# An antibody Fv against an HTH cro/C1-type domain-containing protein

Target, an HTH cro/C1-type domain-containing protein: MVLLRQLLGDVLRQLRLRQGRTLREVSAAARVSLGYLSEVERGQKEASSELLASICKALGVPLSHVLREVSDALALAELQHEPVMAGAPPEHERITSESIPATPEEITGEFRADMVAA

Starting Fv, its heavy (H:) and light (L:) chains each numbered sequentially: VH: EVQLVQSGAEVKKPGESLKISCKGSGYNFTLYLVGWVRQMPGKGLEWMGIIDPSDSKTRYSPSFQGQVTISADKSISTAYLQWSSLKASDTAMYYCARLKSILIRLLGFGYWGQGTLVTVSS VL: QSVLTQPPSVSGAPGQRVTISCTGSSSSSFRRAYVHWYQQLPGTAPKLLIYGNRLRPSGVPDRFSGSKSGTSASLAITGLQSEDEADYYCQSYDSSLKRLVFGGGTKLTVL

This is the structural model for those sequences.
Amino acid sequence: MVLLRQLLGDVLRQLRLRQGRTLREVSAAARVSLGYLSEVERGQKEASSELLASICKALGVPLSHVLREVSDALALAELQHEPVMAGAPPEHERITSESIPATPEEITGEFRADMVAA
Amino acid sequence: EVQLVQSGAEVKKPGESLKISCKGSGYNFTLYLVGWVRQMPGKGLEWMGIIDPSDSKTRYSPSFQGQVTISADKSISTAYLQWSSLKASDTAMYYCARLKSILIRLLGFGYWGQGTLVTVSS
Amino acid sequence: QSVLTQPPSVSGAPGQRVTISCTGSSSSSFRRAYVHWYQQLPGTAPKLLIYGNRLRPSGVPDRFSGSKSGTSASLAITGLQSEDEADYYCQSYDSSLKRLVFGGGTKLTVL
Repeated sequence: MVLLRQLLGDVLRQLRLRQGRTLREVSAAARVSLGYLSEVERGQKEASSELLASICKALGVPLSHVLREVSDALALAELQHEPVMAGAPPEHERITSESIPATPEEITGEFRADMVAA
Repeated sequence: EVQLVQSGAEVKKPGESLKISCKGSGYNFTLYLVGWVRQMPGKGLEWMGIIDPSDSKTRYSPSFQGQVTISADKSISTAYLQWSSLKASDTAMYYCARLKSILIRLLGFGYWGQGTLVTVSS
Repeated sequence: QSVLTQPPSVSGAPGQRVTISCTGSSSSSFRRAYVHWYQQLPGTAPKLLIYGNRLRPSGVPDRFSGSKSGTSASLAITGLQSEDEADYYCQSYDSSLKRLVFGGGTKLTVL
């Protein structure tokens, strides 16, 4: 089961990085320590509702927007943990580590790496 | 709420240059990738390329590499598609489209502009 | 042929169920990718209908559903209505060709 705090941390980290802001800048604006924000982004700590609201405010985005992004990520993660087929799946589609292809995240990591400066 | 508004239809002659625009509103423009999609008359959708407005990095479909330039001006929340020398075969509808999610793993287009019809004829 | 193959057309009567297939030319790349579906009503821009194989954006009726297995994905439309008459496209990222790809499109006619 994918942990909600890991997905939330990933969304918060992407929001910060796409704004070109450092952990120092966002943590100062949110009035949390740099270390705390780092732990939240890495999914190692769950932010309280109050601290999450402060972080979202520092990032300039509504909490509802963050939760929508997290909901999409969670729904996609749940698809990856569902059985491929009800009943006896085809041999090449069995749910095992050897037969499961690379995740869409692995594919999109390749896509991002190939983007170049104009 | 989220809107992508494209520049108006264009009628051009072969050899002319053209730059069409796509202005995003109702969201933070720099957070989401914007792609361009061509639809030739009576044909299907073709991915042309995509840009990250935060740093202007691009990726082109091989079919369009070197044929068009994709750019963005984040200060006015606008993406562009341009040709240095139009051909009659560039006659098509052109859409801009924004990715649904900030997490690039999805790679699906959640929001689309209304389209810009480009007609190139002698 | 197109990287993603769709039937050129399908038809059904009001109230019936129709399906539209989307088959990838490379089963390993296709199996690793999310498939998205778009509806293009006549004279309009495409609209996201299904994303991530089977997820519906807000506002899309639940009579639209998506599935994916092995080398193919499918869009199903139940309770067919006249306003469903449109072109339908599947789309994915093909990691072997390193490009986003659309299917050739399927024209749905409501009889």

All structures are computer models, and all effects on binding are predicted from them rather than measured.

## H:Ser54 to Trp and H:Leu107 to Gln

H:Ser54 grazes target Arg18, and H:Leu107 has no lasting target contact. Where they become Trp and Gln, predicted affinity falls far below that of the starting design, which remains the incumbent. The variant has no reliable modelled pose, so contacts cannot explain the loss.

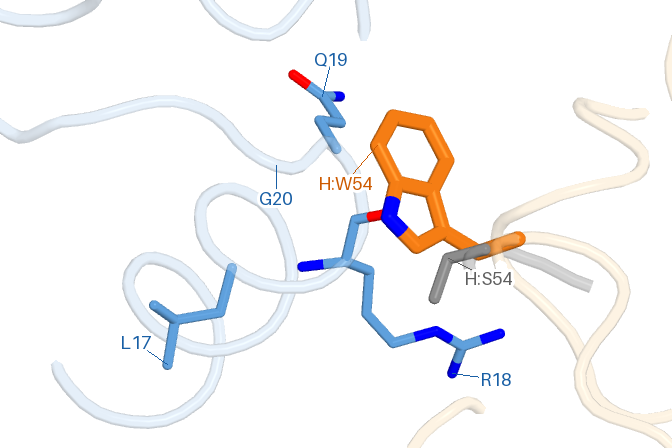
H:Ser54 to Trp near target Arg18 and Gln19, with the old side chain gray, the new one orange and target residues blue. In every panel, a dashed line is a polar contact in that particular model; the text follows the consensus of the predictions, so the two can differ.

## H:Ser101 to Tyr and H:Arg105 to Tyr

H:Ser101 hydrogen-bonds to target Glu69, while H:Arg105 brushes target Asp10 and Thr108. Consider Tyr at both positions, which is predicted to worsen binding. No dependable pose emerges. Two large rings may crowd the loop, but neither edit is tested alone.

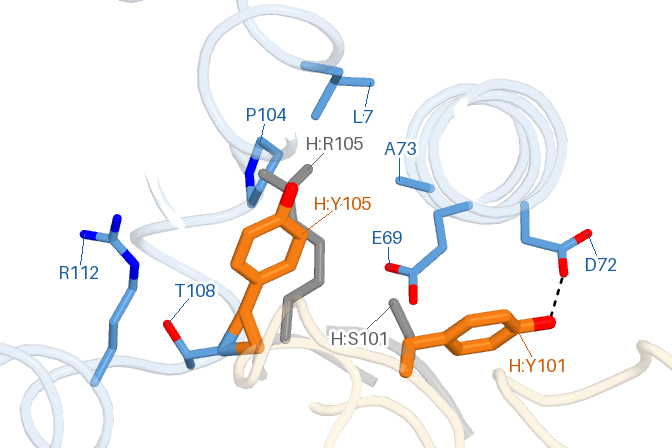
H:Ser101 to Tyr and H:Arg105 to Tyr, with target Glu69, Asp72 and Thr108.

## H:Ile102 to Met

H:Ile102, in CDR-H3, lies against target Gln14, Leu15, Arg18 and Glu69, and its backbone hydrogen-bonds to Glu69. With Met here, the prediction is a better binder, and this variant becomes the incumbent.

The pose shifts. Met keeps the Leu15 and Glu69 contacts, reaches target Val61 and His65, and adds a backbone bond to Arg18. H:Leu103 gains packing too, although H:Tyr32 loses its hydrogen bonds. A flexible, unbranched side chain probably extends between the target helices more easily than Ile.

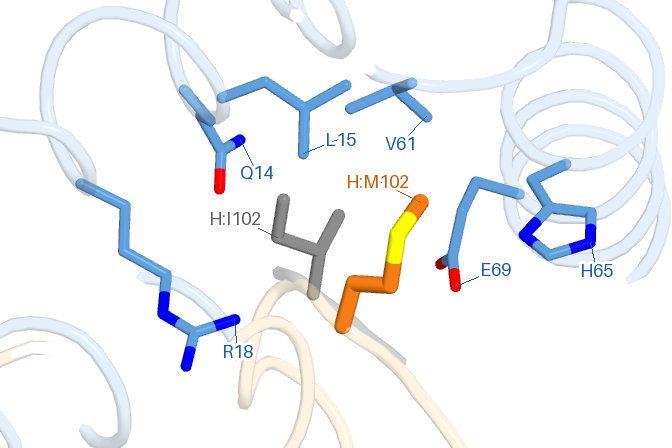
H:Ile102 to Met among target Leu15, Arg18, Val61, His65 and Glu69.

## H:Arg105 to Gly

In the incumbent, H:Arg105 forms a salt bridge with target Asp10. When Gly replaces it, modelled binding persists about unchanged, and the edit is not kept. The Gly backbone bonds to target Thr108, and L:Tyr34 gains contacts with target Pro101 and Ala102, perhaps offsetting the lost bridge.

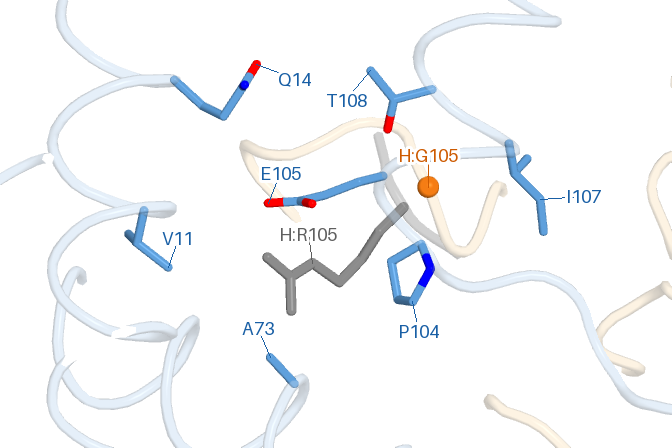
H:Arg105 to Gly near target Pro104, Ile107 and Thr108.

## H:Met102 to His

H:Met102 touches target Leu15, Val61, His65 and Glu69. Where His takes its place, predicted affinity drops. His adds a hydrogen bond to Glu69 but misses Val61 and His65, suggesting that a polar bond does not repay the lost packing.

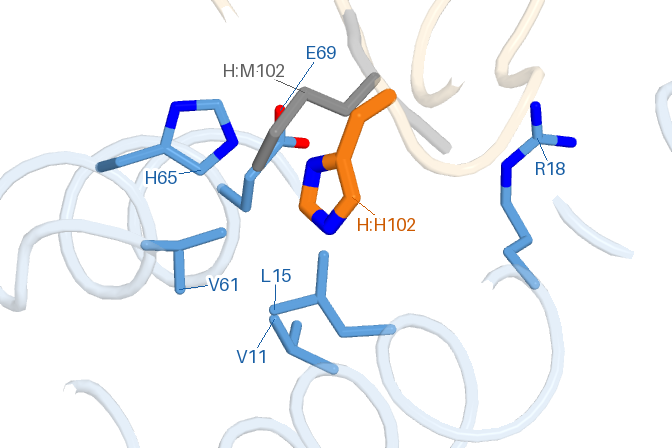
H:Met102 to His, with target Leu15, Val61, His65 and Glu69.

## H:Lys100 to Trp

H:Lys100, in CDR-H3, makes a salt bridge with target Asp72. Consider Trp here, which is expected to leave binding much as it is; the incumbent stays. Trp hydrogen-bonds to Asp72 and rests on target Arg68. That packing may be cancelled by H:Arg98 approaching the like-charged Arg68 and by L:Arg54 losing its bridge to target Glu82.

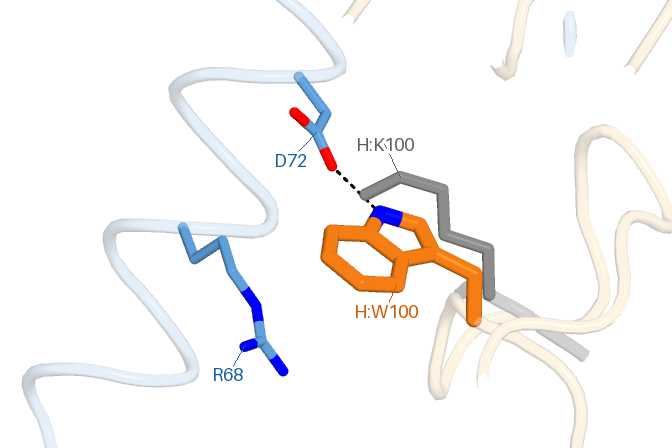
H:Lys100 to Trp beside target Arg68 and Asp72.

## L:Tyr51 to Phe

The framework residue L:Tyr51 both touches target Asp72 and hydrogen-bonds to it. The Phe variant is computed to be a worse binder. Its ring still meets Asp72, but the bond is gone and some CDR-H3 packing is lost. The hydroxyl probably matters as a partner for the carboxylate.

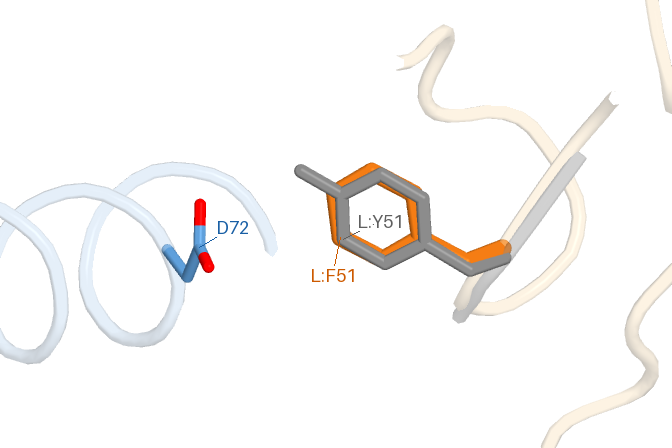
L:Tyr51 to Phe beside target Asp72.

## H:Thr30 to Leu and H:Ser56 to Ile

The backbone of H:Thr30, in CDR-H1, bonds to target Arg18, while H:Ser56, in CDR-H2, skims target Val116 and Ala118. When they become Leu and Ile, binding is expected to weaken. H:Ile56 gains a backbone bond to Ala118, but H:Leu30 loses the bond to Arg18. H:Met102 also leaves target Val61 and His65, a plausible source of the loss.

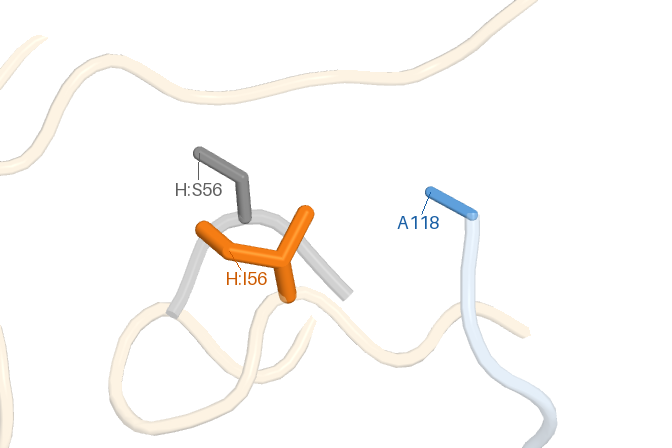
H:Ser56 to Ile beside target Ala118.

## H:Thr30 to Leu and H:Lys100 to Trp

H:Thr30 and H:Lys100 engage target Arg18 and Asp72, respectively. Where Leu and Trp replace them, predicted affinity is roughly preserved, and the incumbent stands. H:Leu30 retains the backbone bond to Arg18, while H:Trp100 bonds to Asp72 and meets target Arg68 through packing and a backbone bond. The Thr side chain seems dispensable here.

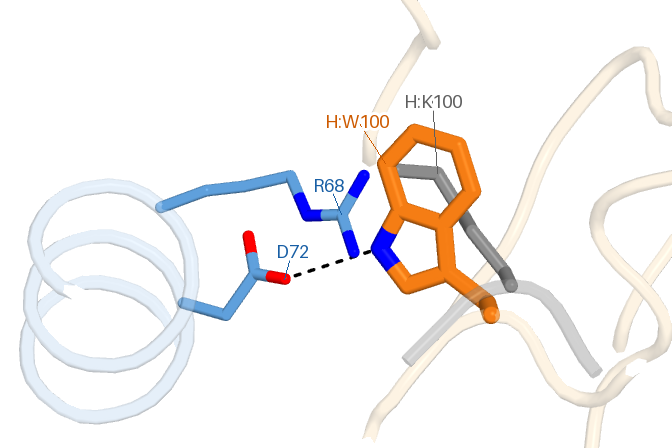
H:Lys100 to Trp, with target Arg68 and Asp72.

## L:Tyr93 to Val

L:Tyr93, in CDR-L3, rests against target Ile107 and Phe111. Consider Val in its place, which worsens modelled binding. Val makes no sustained contact, the pose shifts, and H:Leu33 and H:Lys57 lose target Met115. Val is probably too short to reach the nonpolar patch that the ring covers.

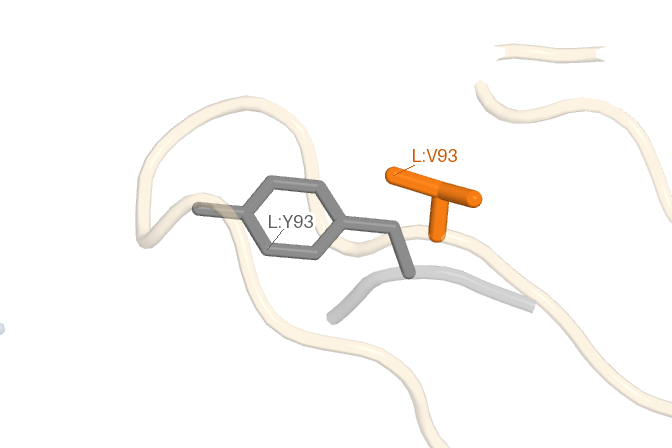
L:Tyr93 to Val, with the old binder laid onto the new pose and no target residue near enough to draw.

## H:Met102 to Asp and L:Leu55 to Tyr

H:Met102 sits among target Leu15, Val61, His65 and Glu69, and L:Leu55, in CDR-L2, covers target Ala75, Leu76 and Leu79. With Asp and Tyr there, the forecast is a far worse binder, without a trustworthy pose. A carboxylate near Glu69 and nonpolar residues could be costly, but Tyr may contribute too.

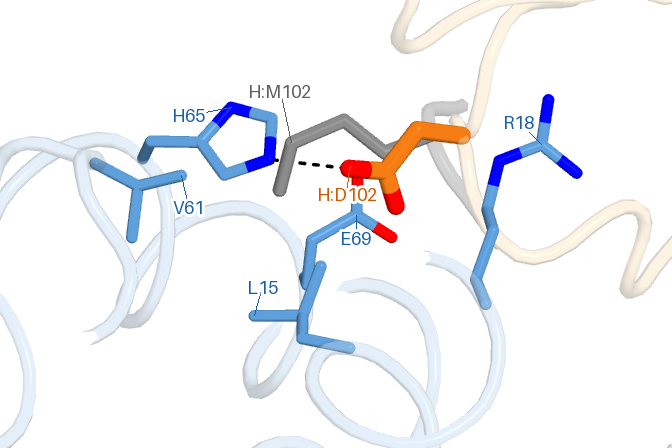
H:Met102 to Asp among target Leu15, Val61, His65 and Glu69.

## H:Lys100 to Glu and H:Met102 to Ile

H:Lys100 pairs with target Asp72, and H:Met102 reaches target Val61 and His65. When Glu and Ile are introduced, predicted binding weakens greatly, and the pose is unresolved. The variant differs from the starting design only by H:Glu100, so repulsion from Asp72 probably compounds the loss of Met.

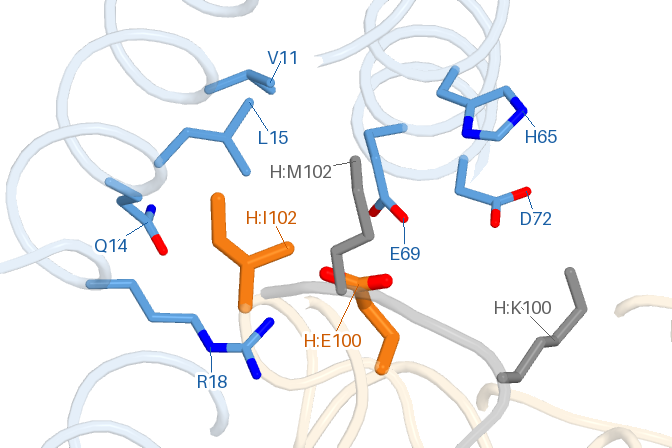
H:Lys100 to Glu and H:Met102 to Ile, laid onto the incumbent's pose, with target Leu15, Glu69 and Asp72.

## H:Met102 to Tyr

H:Met102 spans from target Leu15 to Val61 and His65. Where Tyr is substituted, computed affinity falls steeply. Tyr bonds to the backbone of target Val11 and lies against Gln14, Leu15, Arg18 and Glu69. Like Ile and His, it misses Val61 and His65, though that alone does not explain so large a loss.

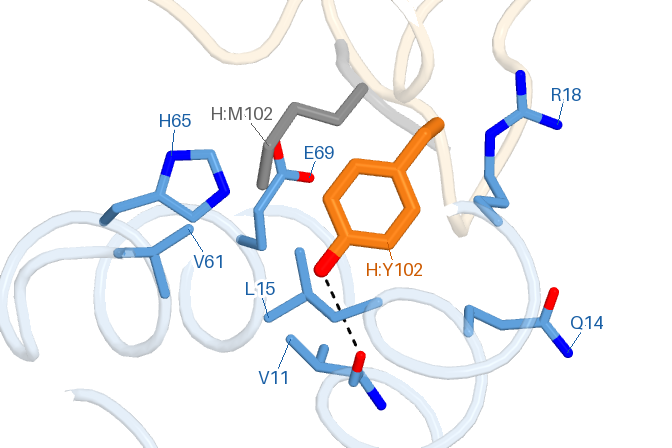
H:Met102 to Tyr, with target Val11, Gln14, Leu15, Arg18 and Glu69.

## H:Lys100 to Trp and H:Arg105 to Pro

H:Lys100 and H:Arg105 form salt bridges with target Asp72 and Asp10. Consider Trp and Pro in their places, which together improve predicted binding and give a new incumbent.

Trp again engages target Arg68 and Asp72, while Pro settles against target Thr108 and Phe111. H:Leu106 moves from target Leu76 to Phe111, and H:Leu107 takes over Leu76. Since Trp alone is neutral, Pro appears to make the difference, perhaps by adding nonpolar contact and stiffening the loop. Whether it needs Trp is untested.

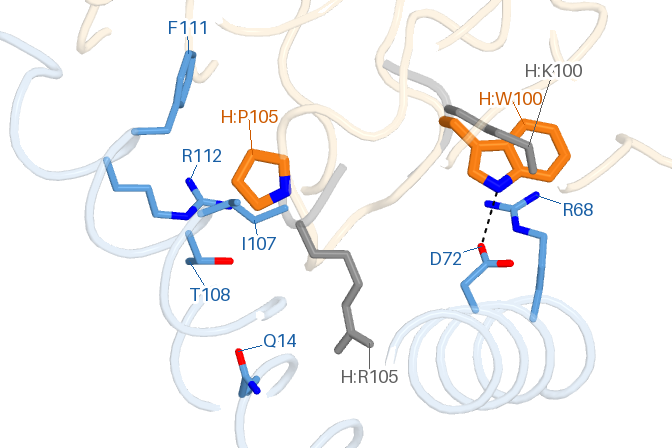
H:Lys100 to Trp and H:Arg105 to Pro, with target Arg68, Asp72, Thr108 and Phe111.

## H:Thr30 to Leu, H:Tyr32 to Gly and H:Ser56 to Ile

H:Thr30 bonds through its backbone to target Arg18, H:Tyr32 grazes target Arg18 and His65, and H:Ser56 brushes target Val116 and Ala118. With Leu, Gly and Ile installed, the prediction is a better binder, and all three edits are kept.

None of the new residues holds a target contact, so the benefit is probably indirect. H:Leu31 gains packing against target Leu15 and Arg18, and H:Arg59 bonds to the backbone of target Asp114, while some other contacts lapse. The Leu and Ile pair fares worse in an earlier variant, but the incumbent has since changed, so Gly cannot take sole credit.

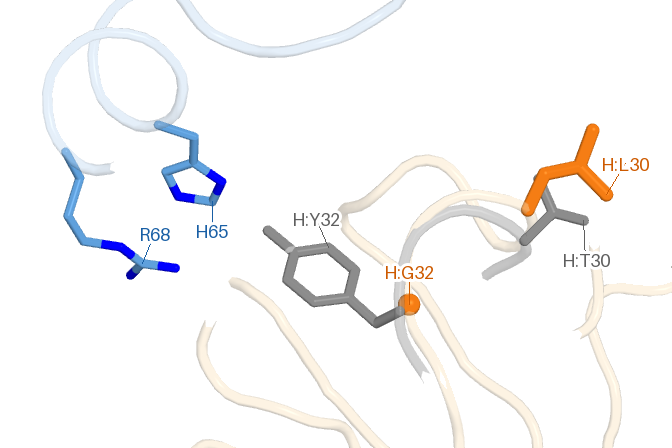
H:Thr30 to Leu and H:Tyr32 to Gly, with target His65 and Arg68.

## The final design and what the target favors

The best design carries H:Thr30 to Leu, H:Tyr32 to Gly, H:Ser56 to Ile, H:Lys100 to Trp, H:Ile102 to Met and H:Arg105 to Pro. It is predicted to bind far better than the start, with a confidently modelled interface.

Final Fv: VH: EVQLVQSGAEVKKPGESLKISCKGSGYNFLLGLVGWVRQMPGKGLEWMGIIDPSDIKTRYSPSFQGQVTISADKSISTAYLQWSSLKASDTAMYYCARLWSMLIPLLGFGYWGQGTLVTVSS VL: QSVLTQPPSVSGAPGQRVTISCTGSSSSSFRRAYVHWYQQLPGTAPKLLIYGNRLRPSGVPDRFSGSKSGTSASLAITGLQSEDEADYYCQSYDSSLKRLVFGGGTKLTVL

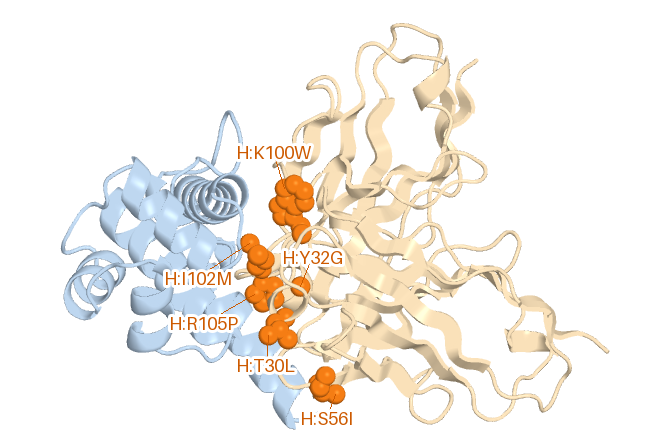
The final complex, with the target pale blue, the binder pale orange and side chains that differ from the start as orange spheres.

The predictions favor a largely nonpolar CDR-H3 laid across the target's helices. H:102 does best with flexible Met, which reaches target Val61 and His65. Pro at H:105, paired with Trp at H:100, adds packing on target Thr108 and Phe111, and the aromatic L:Tyr93 covers Phe111 as well.

The target's acidic residues favor hydrogen-bond donors: Trp or Lys at H:100 and the L:Tyr51 hydroxyl serve Asp72, while H:Ser101 and the H:102 backbone serve Glu69.

The models argue against His, Tyr or Ile at H:102, Phe at L:51 and Val at L:93. Less certainly, because the evidence comes from paired edits, they also disfavor acidic side chains at H:100 and H:102, which face the target's own carboxylates.